# Nanobody design against a ParA family protein

Target, a ParA family protein from Enterococcus: MVAKKYVIGNFKGGVGKSTCAQMLGFESAVNEGKRTLIIDLDMQGNTSDVMNLTHMNFTNEEGGGEGEPIVYENTVTDVLINNLPPKEAVYKVINNLYILPADMSFEMYDDWIKGQYNDSLSQFKYMKEKLEPLFDEFDVIYLDVPPSISVYSKSAMYIADWAIVVLQTQVKSMRNAMQYLEYMDFFVKEFDT

Starting nanobody, numbered sequentially along the chain: QVQLVESGGGLVQAGGSLRLSCAVSGRPLSYFSSGWFRQAPGKEREFVATISAVGGSTLYADSVKGRFTISRDTAKNMVFLQMNSLKIEDTALYYCAVSLTRNPKRFARGEYVNYWGQGTQVTVSS

The predicted pose of the binder on its target:
């Protein structure tokens, strides 16, 4: 079965995007029993850091078998720029929950992919093709992107089947969410996805 | 664009010391594991030393262990190789290299090296 793929986004940081990714990932893995992967496409790496804390906390509560932090020796940067097989950058967080982590080295991808391809569609297809081996390995994939319109968020929009738009109850947050939805409508019409 | 420029090579007597430097430009050195390879005439390029981006762990080829020391200065964006007790068989073209991989064994095989310097010659005479 091919994984259901969701992009989690908003144009503004600080609206709980990483928290939403964590909660949805945990819900899918623990309560629904689905093999769940979070792909961190945000160079700030907040979701990757939270997944590491989740790993440590969950192991400590079980009396300390494997309560050590995960060492992220490989990241999404290695997969995309170094052509590392993507499974080699996937780490188990807890039962049914996995992370493909990011860190600041991922900022290099923007310049790198633009050097490989001149057109946007080829850039988006590249990321999809490199991540595609993971699509048959999981039931659900969450793509966590930076809070901006960028090659990172657009590539994730191209890959995903659904979008989850993160909201706060403030008027400013609603405006940002509406702008994000308007851009997604343009994106779907422009790239027929 | 990431560029690597080596310096500090030259002619030295056996038993002597040299310090190689590698200036990294275009991106922060902290993104990469760093290291050195060398190639003697008529031989394949071989691993010398690496220092990991994460945690600063090091790995050395058996032929240089105890004689060579790799270090880095992330504030200056530089990698160094201190070479002591040099032997004639250390004569080679020495290359600085960086890799996004944080696995020193992958670095040592050269499989995921992203950028190479042009090399600096080290010649050890008797």
């Amino acid at each position: 079965m091919v994984a259901k793929k969701y992009v989690i986004g908003n144009f503004k940081g600080g609206v709980g995007k990483s928290t939403c990714a964590q909660m949805l990932g945990f819900e899918s893995a623990v309560n629904e029993g689905k093999r769940t992967l979070i792909i961190d496409l945000d160079m700030q790496g907040n979701t990757s850091d939270v997944m590491n804390l989740t790993h440590m906390n969950f192991t400590n509560e079980e009396g300390g078998g494997e309560g050590e932090p995960i060492v992220y020796e490989n990241t999404v940067t290695d997969v995309l720029i170094n052509n590392l097989p993507p499974k080699e950058a996937v780490y188990k967080v807890i039962n049914n929950l996995y992370i493909l982590p990011a860190d600041m080295s991922f900022e290099m991808y923007d310049d790198w992919i633009k050097g490989q391809y001149n057109d946007s569609l080829s850039q988006f297809k590249y990321m999809k093709e490199k991540l595609e081996p993971l699509f048959d390995e999981f039931d659900v994939i969450y793509l966590d992107v930076p809070p901006s319109i960028s090659v990172y968020s657009k590539s994730a929009m191209y890959i995903a089947d659904w979008a989850i738009v993160v909201l706060q109850t403030q008027v400013k947050s609603m405006r940002n969410a509406m702008q994000y939805l308007e851009y997604m409508d343009f994106f779907v019409k422009e790239f027929d996805t | 664009q990431v560029q690597l420029v080596e310096s500090g090579g030259g002619l030295v007597q056996a038993g002597g010391s040299l310090r190689l430097s590698c200036a990294v430009s275009g991106r922060p050195l902290s993104y990469f594991s760093s290291g050195w390879f060398r190639q003697a005439p008529g031989k394949e390029r071989e691993f010398v030393a690496t220092i990991s981006a994460v945690g600063g762990s090091t790995l050395y080829a058996d032929s240089v262990k105890g004689r060579f020391t790799i270090s880095r200065d992330t504030a200056k964006n530089m990698v160094f190789l201190q070479m002591n007790s040099l032997k004639i068989e250390d004569t080679a073209l020495y290359y600085c290299a960086v890799s996004l991989t944080r696995n020193p064994k992958r670095f040592a095989r050269g499989e995921y090296v992203n950028y190479w310097g042009q090399g600096t010659q080290v010649t050890v005479s008797s």

All structures and binding effects described here are computed predictions, not laboratory measurements.

Trial 1. T101S in CDR3: a probable wash for predicted binding. The binder's T101 makes a backbone hydrogen bond with target D78, and serine keeps it, so the threonine methyl group appears dispensable here. The starting design remains the parent sequence, the best so far, on which the next edit is made.

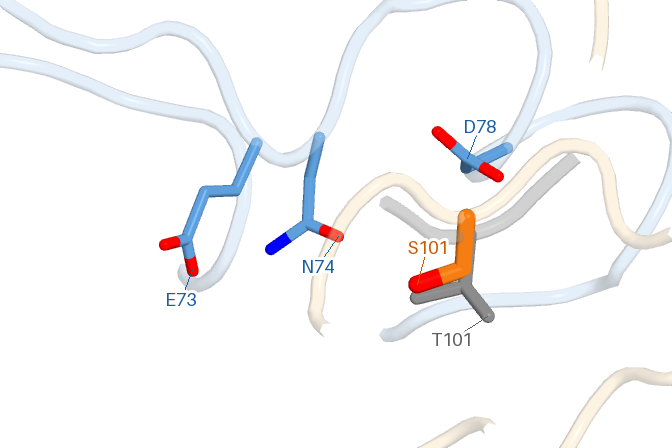
T101S near target E73, N74 and D78, with the old side chain gray, the new one orange and target residues blue. Throughout, dashed lines are the polar contacts of just the one model drawn; the text counts only contacts that most of the models share.

Trial 2. Y31E in CDR1 seems to diminish predicted affinity sharply. The tyrosine lies against target helix residues M104, S105, E107 and M108 and hydrogen-bonds to E107. With glutamate, no reliable complex emerges, probably because a broad ring is lost and a negative charge arrives beside an acidic residue. The edit is dropped.

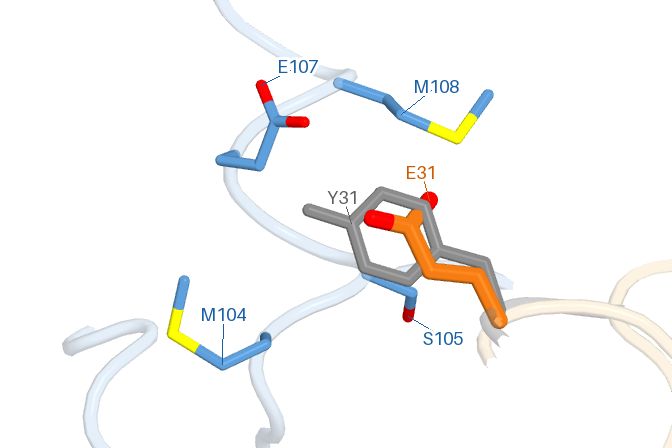
Y31E, overlaid on the parent pose, near target M104, S105, E107 and M108.

Trial 3. R27K/S57R/L100F is predicted to render the binder far more potent at binding the target. In CDR3, F100 keeps leucine's contacts with target T77 and I81 and also reaches S105 and M108. In CDR2, R57 forms a salt bridge with target loop residue E73, where serine had no lasting contact. In CDR1, K27 still engages target E107 and M108 but loses the salt bridge to D111. Binder Y115 also settles against target M108. Wider packing and the new charge pair plausibly both help, though their effects are not separated. This becomes the parent sequence.

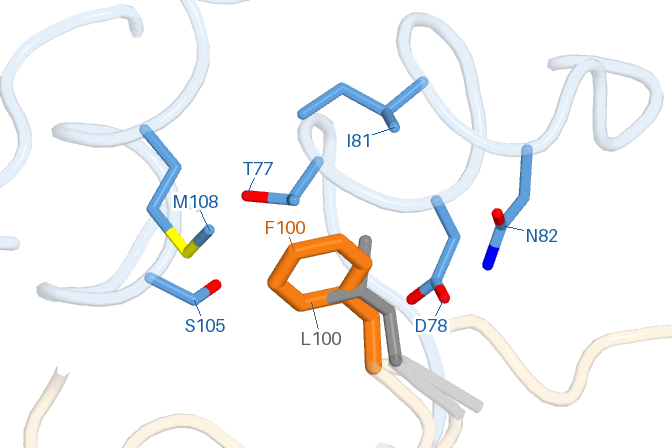
L100F near target T77, I81, S105 and M108.

Trial 4. Y31I/F32L/R57Q, within CDR1 and CDR2, strongly disfavors modelled binding. In the parent sequence, Y31 and F32 both rest on target M108, while R57 pairs with target E73. The variant cannot be placed with confidence, perhaps because it gives up two rings and a charge at once. It is discarded.

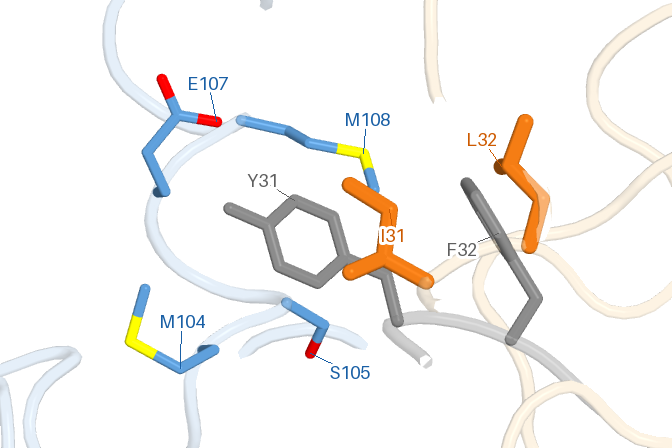
Y31I/F32L near target M104, S105, E107 and M108.

Trial 5. With F100Y, the binder's predicted hold on the target loosens greatly. Phenylalanine sits among target T77, I81, S105 and M108, whereas tyrosine yields no dependable binding geometry. The only addition is a hydroxyl, which may lack room or a hydrogen-bond partner in this largely nonpolar patch. F100 stays.

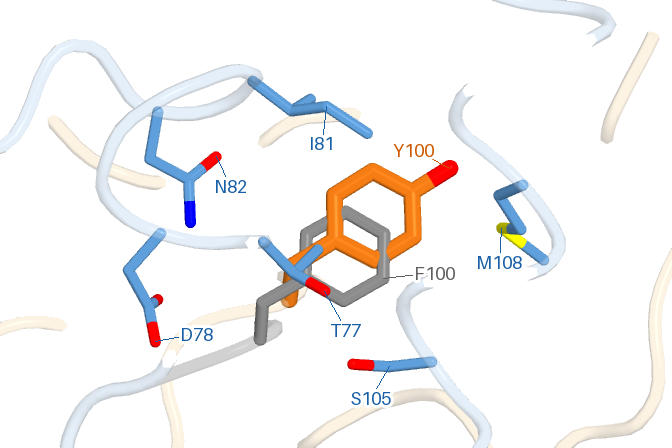
F100Y near target T77, I81, S105 and M108.

Trial 6. V54G/R57N/F100L: a probable large impairment of predicted binding. Glycine loses valine's glancing contact with target V71 and Y72, asparagine loses the salt bridge to target E73, and leucine reaches only target T77 and I81. Binder T101 also loses a hydrogen bond to target N74. A new salt bridge from binder K27 to target D111 apparently cannot compensate, and the parent sequence stands.

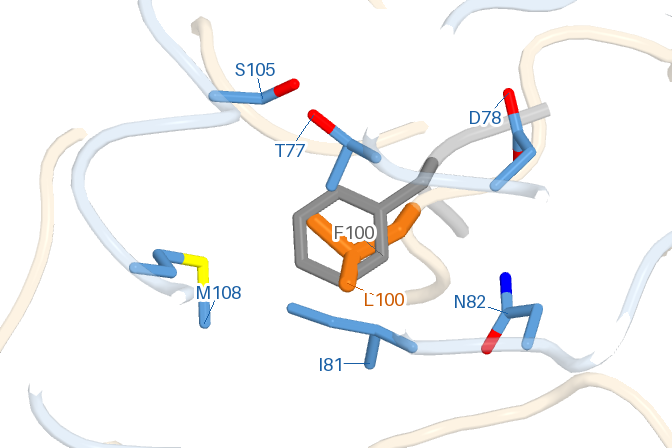
F100L near target T77, I81, S105 and M108.

Trial 7. N103K in CDR3 seems to diminish computed affinity. Lysine still lies against target E73 but loses asparagine's hydrogen bond to it and, despite the opposite charges, forms no salt bridge. Binder R106 gains a hydrogen bond to target N74. The long lysine may fit poorly beside this loop, and it is not kept.

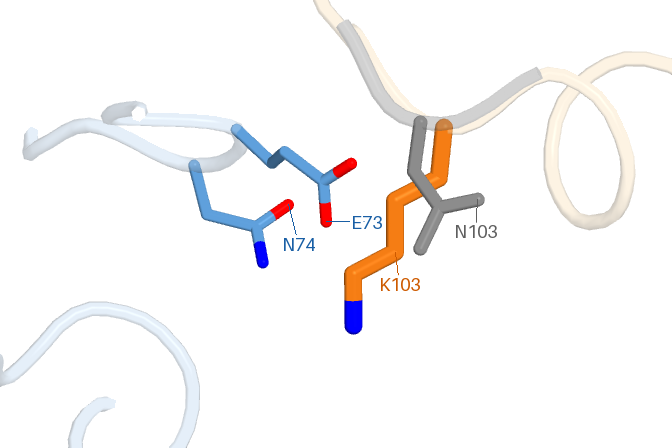
N103K near target E73 and N74.

Trial 8. R57S/F100L/F107L is expected to render the binder less potent. The two reversions remove the salt bridge to target E73 and the ring's contacts with target S105 and M108. Binder position 107 has no persistent target contact with either side chain. The result supports keeping R57 and F100 without showing which matters more, and the edits are dropped.

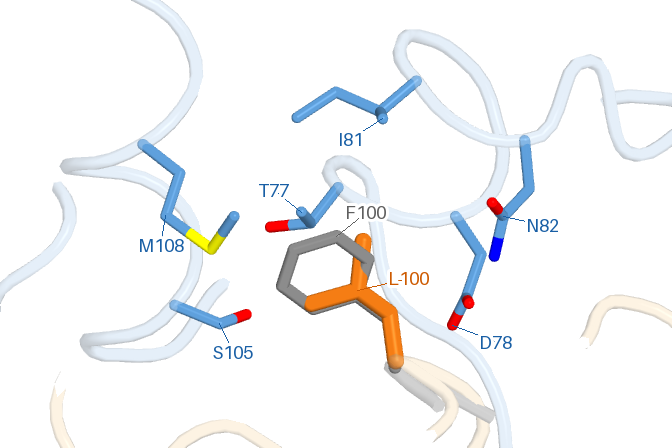
F100L beside target T77, I81, S105 and M108.

Trial 9. Y115P within CDR3 heavily disfavors predicted binding. The tyrosine leans on target M108, and the proline variant finds no convincing placement. Besides removing the aromatic ring, proline restricts the backbone and may distort the base of the loop. Y115 stays.

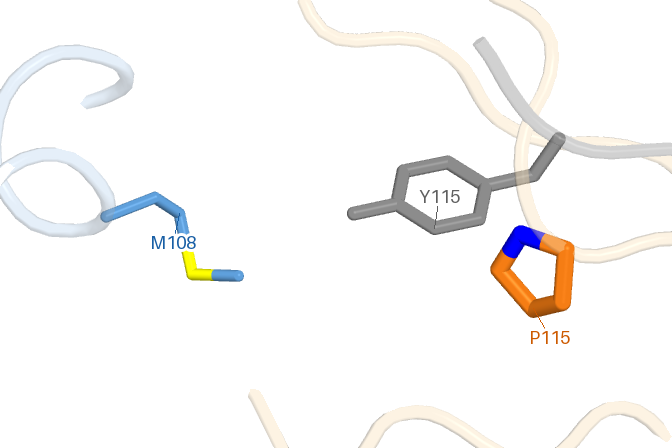
Y115P near target M108.

Trial 10. With T101L, the modelled hold on the target loosens. Threonine's hydrogen bond to target N74 and backbone bond with D78 give way to faint contacts with target N74, D78 and N82. Binder N103 also lets go of target E73, although binder K27 gains packing against target E107. Leucine is probably too bulky or too nonpolar for this polar spot, and is not kept.

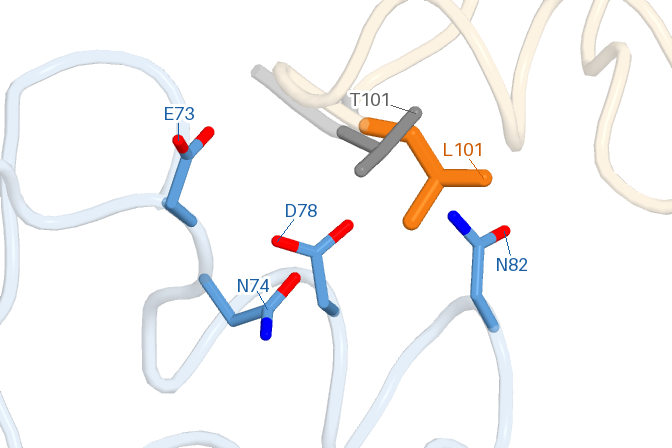
T101L near target E73, N74, D78 and N82.

Trial 11. K27L/Y31W/F100K: a probable severe impairment of computed binding. No trustworthy complex results. The edits remove the charge paired with target E107, enlarge the ring lying on target M104 and M108, and put a charge where phenylalanine met target I81. Any of these could be responsible, and none is carried forward.

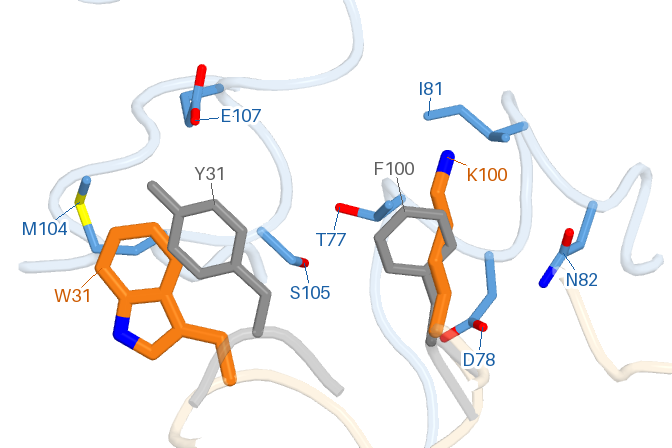
Y31W/F100K, overlaid on the parent pose, near target T77, I81, M104, S105 and E107.

Trial 12. N103S seems to enhance predicted affinity. Serine stays against target E73 without asparagine's hydrogen bond, so the contacts do not explain the gain. Lysine loses the same bond with the opposite outcome, which suggests that small size matters more here than the bond. This becomes the parent sequence.

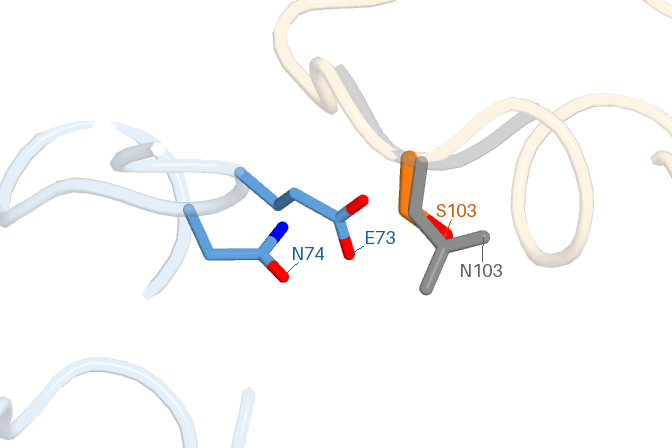
N103S near target E73 and N74.

Trial 13. R57K/S99F/R102G is predicted to render the binder much less potent. In CDR3, R102 lies along target E73, shares a backbone-to-backbone hydrogen bond with it and forms a salt bridge with target D103. Glycine removes that charge and may make the loop floppier. The other edits shorten the side chain paired with target E73 and add bulk where serine grazes target N82. The variant has no reliable placement, leaving the cause unresolved, and is discarded.

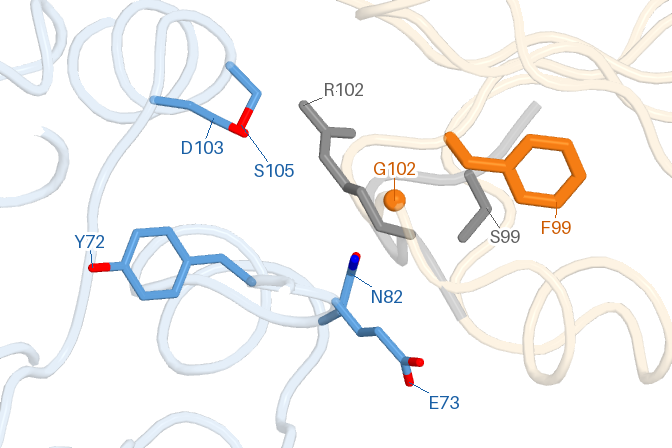
S99F/R102G near target Y72, E73, N82, D103 and S105.

Trial 14. Y115G within CDR3 disfavors modelled binding. The contact with target M108 disappears, as does the hydrogen bond from binder Y31 to target E107. Since glycine and proline both fare worse than tyrosine, the side chain itself probably contributes. The parent sequence stands.

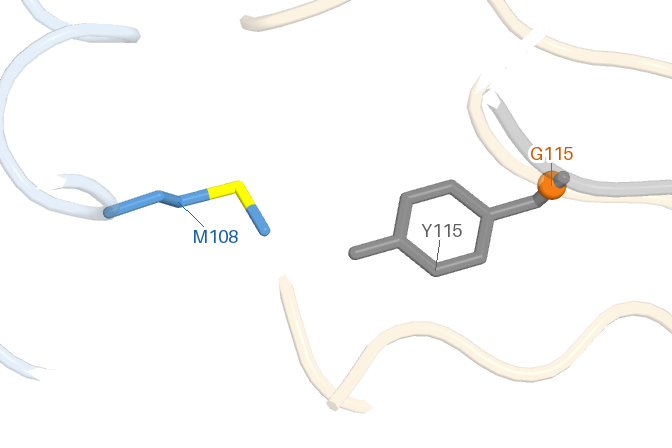
Y115G near target M108.

Trial 15. With K27R/A53S/E111K, the predicted hold on the target is essentially unchanged. Arginine keeps lysine's contacts and adds packing on target E107 and a salt bridge to target D111, while binder Y112 gains a backbone hydrogen bond with target N82. Binder positions 53 and 111 make no stable target contact before or after. The extra contacts bring no evident net benefit, and the edits are not kept.

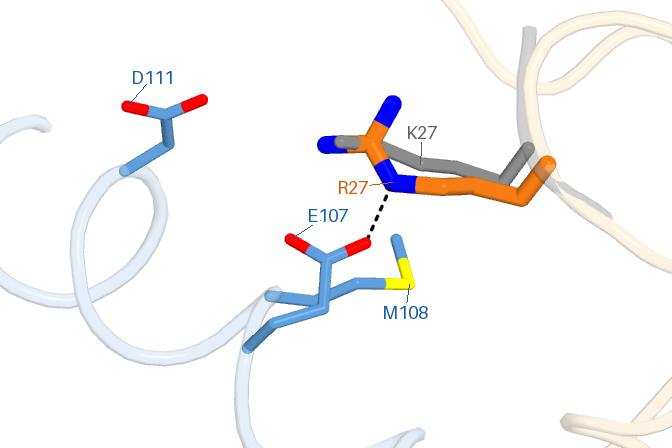
K27R near target E107, M108 and D111.

Trial 16. F32L/V54A/S99H: a probable major impairment of predicted binding. In the parent sequence, F32 rests on target M108, V54 brushes target V71 and Y72, and S99 just reaches target N82. The variant's position on the target is uncertain. Loss of the ring or crowding at binder position 99 could explain this, but neither is tested alone. The edits are dropped.

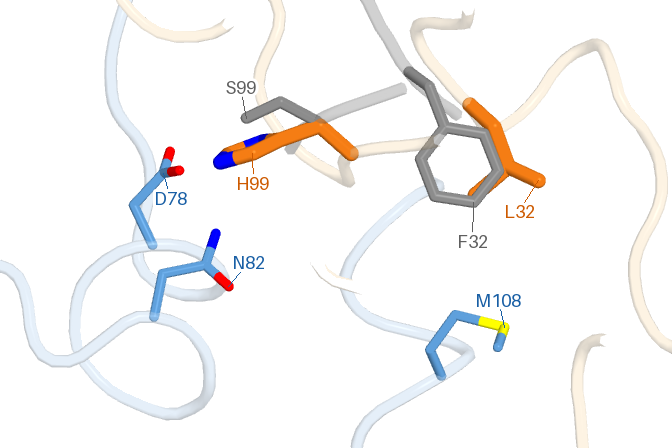
F32L/S99H near target D78, N82 and M108.

Trial 17. T101Q seems to diminish modelled affinity. Glutamine keeps the hydrogen bond to target N74 and the backbone bond with D78, so the contacts offer no explanation. With serine tolerated earlier and leucine disfavored, the position appears to prefer a small side chain. T101 stays.

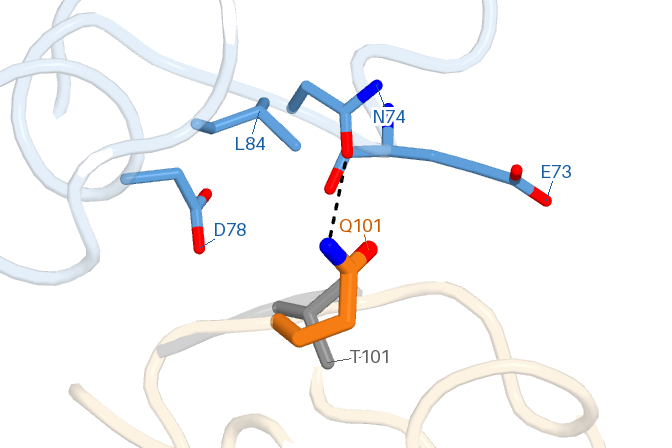
T101Q near target E73, N74, D78 and L84.

Trial 18. Y31S/R57I/Y115P is expected to render the binder far less potent. The edits remove two rings that meet target M108 and the charge paired with target E73, and no credible complex remains. Y115P alone has a similarly large effect in trial 9, so the share of the other two is unknown. The parent sequence stands.

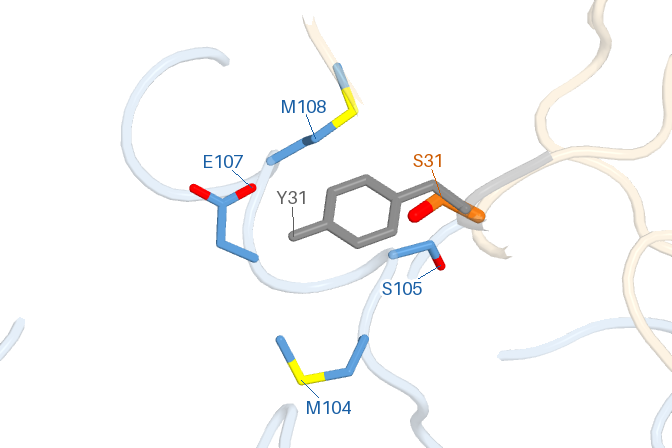
Y31S, overlaid on the parent pose, near target M104, S105, E107 and M108.

The best design overall carries R27K/S57R/L100F/N103S. It has a confidently modelled interface and is predicted to bind far better than the starting nanobody.

Final sequence: QVQLVESGGGLVQAGGSLRLSCAVSGKPLSYFSSGWFRQAPGKEREFVATISAVGGRTLYADSVKGRFTISRDTAKNMVFLQMNSLKIEDTALYYCAVSFTRSPKRFARGEYVNYWGQGTQVTVSS

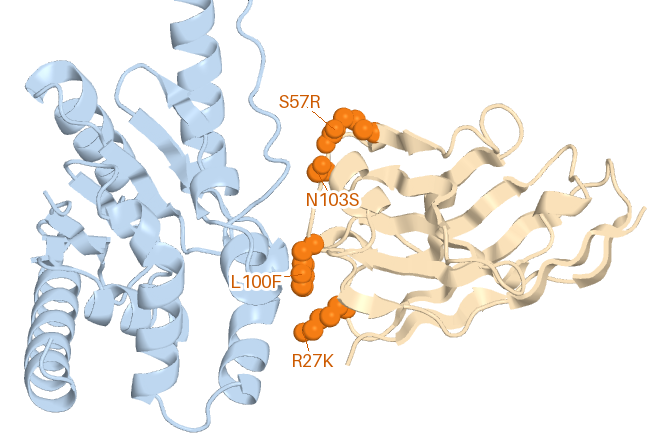
The final complex, with the target pale blue, the binder pale orange and the side chains changed by R27K/S57R/L100F/N103S as orange spheres.

The predictions favor a binder that surrounds target M108 and its helical neighbors with aromatic rings, here Y31, F32, F100 and Y115. At binder position 100 they favor phenylalanine, which spans from target T77 and I81 to S105 and M108. Around this core, they favor positive side chains facing the target's acids: binder R57 with target E73, binder R102 with target D103, and lysine or arginine at binder position 27 with target E107. Beside the target's E73 and N74 loop, small polar residues do best, namely threonine or serine at binder position 101 and serine at 103. Binder R106 pairs with target E88, and binder Y112 and N114 meet target N82, though no trial varies these three.

The predictions disfavor glutamate at binder position 31, tyrosine at 100, longer side chains at 101 or 103, and glycine or proline at 115. Bulk at binder position 99, leucine at 32 and loss of arginine at 57 or 102 also look risky, although that evidence comes only from combined edits.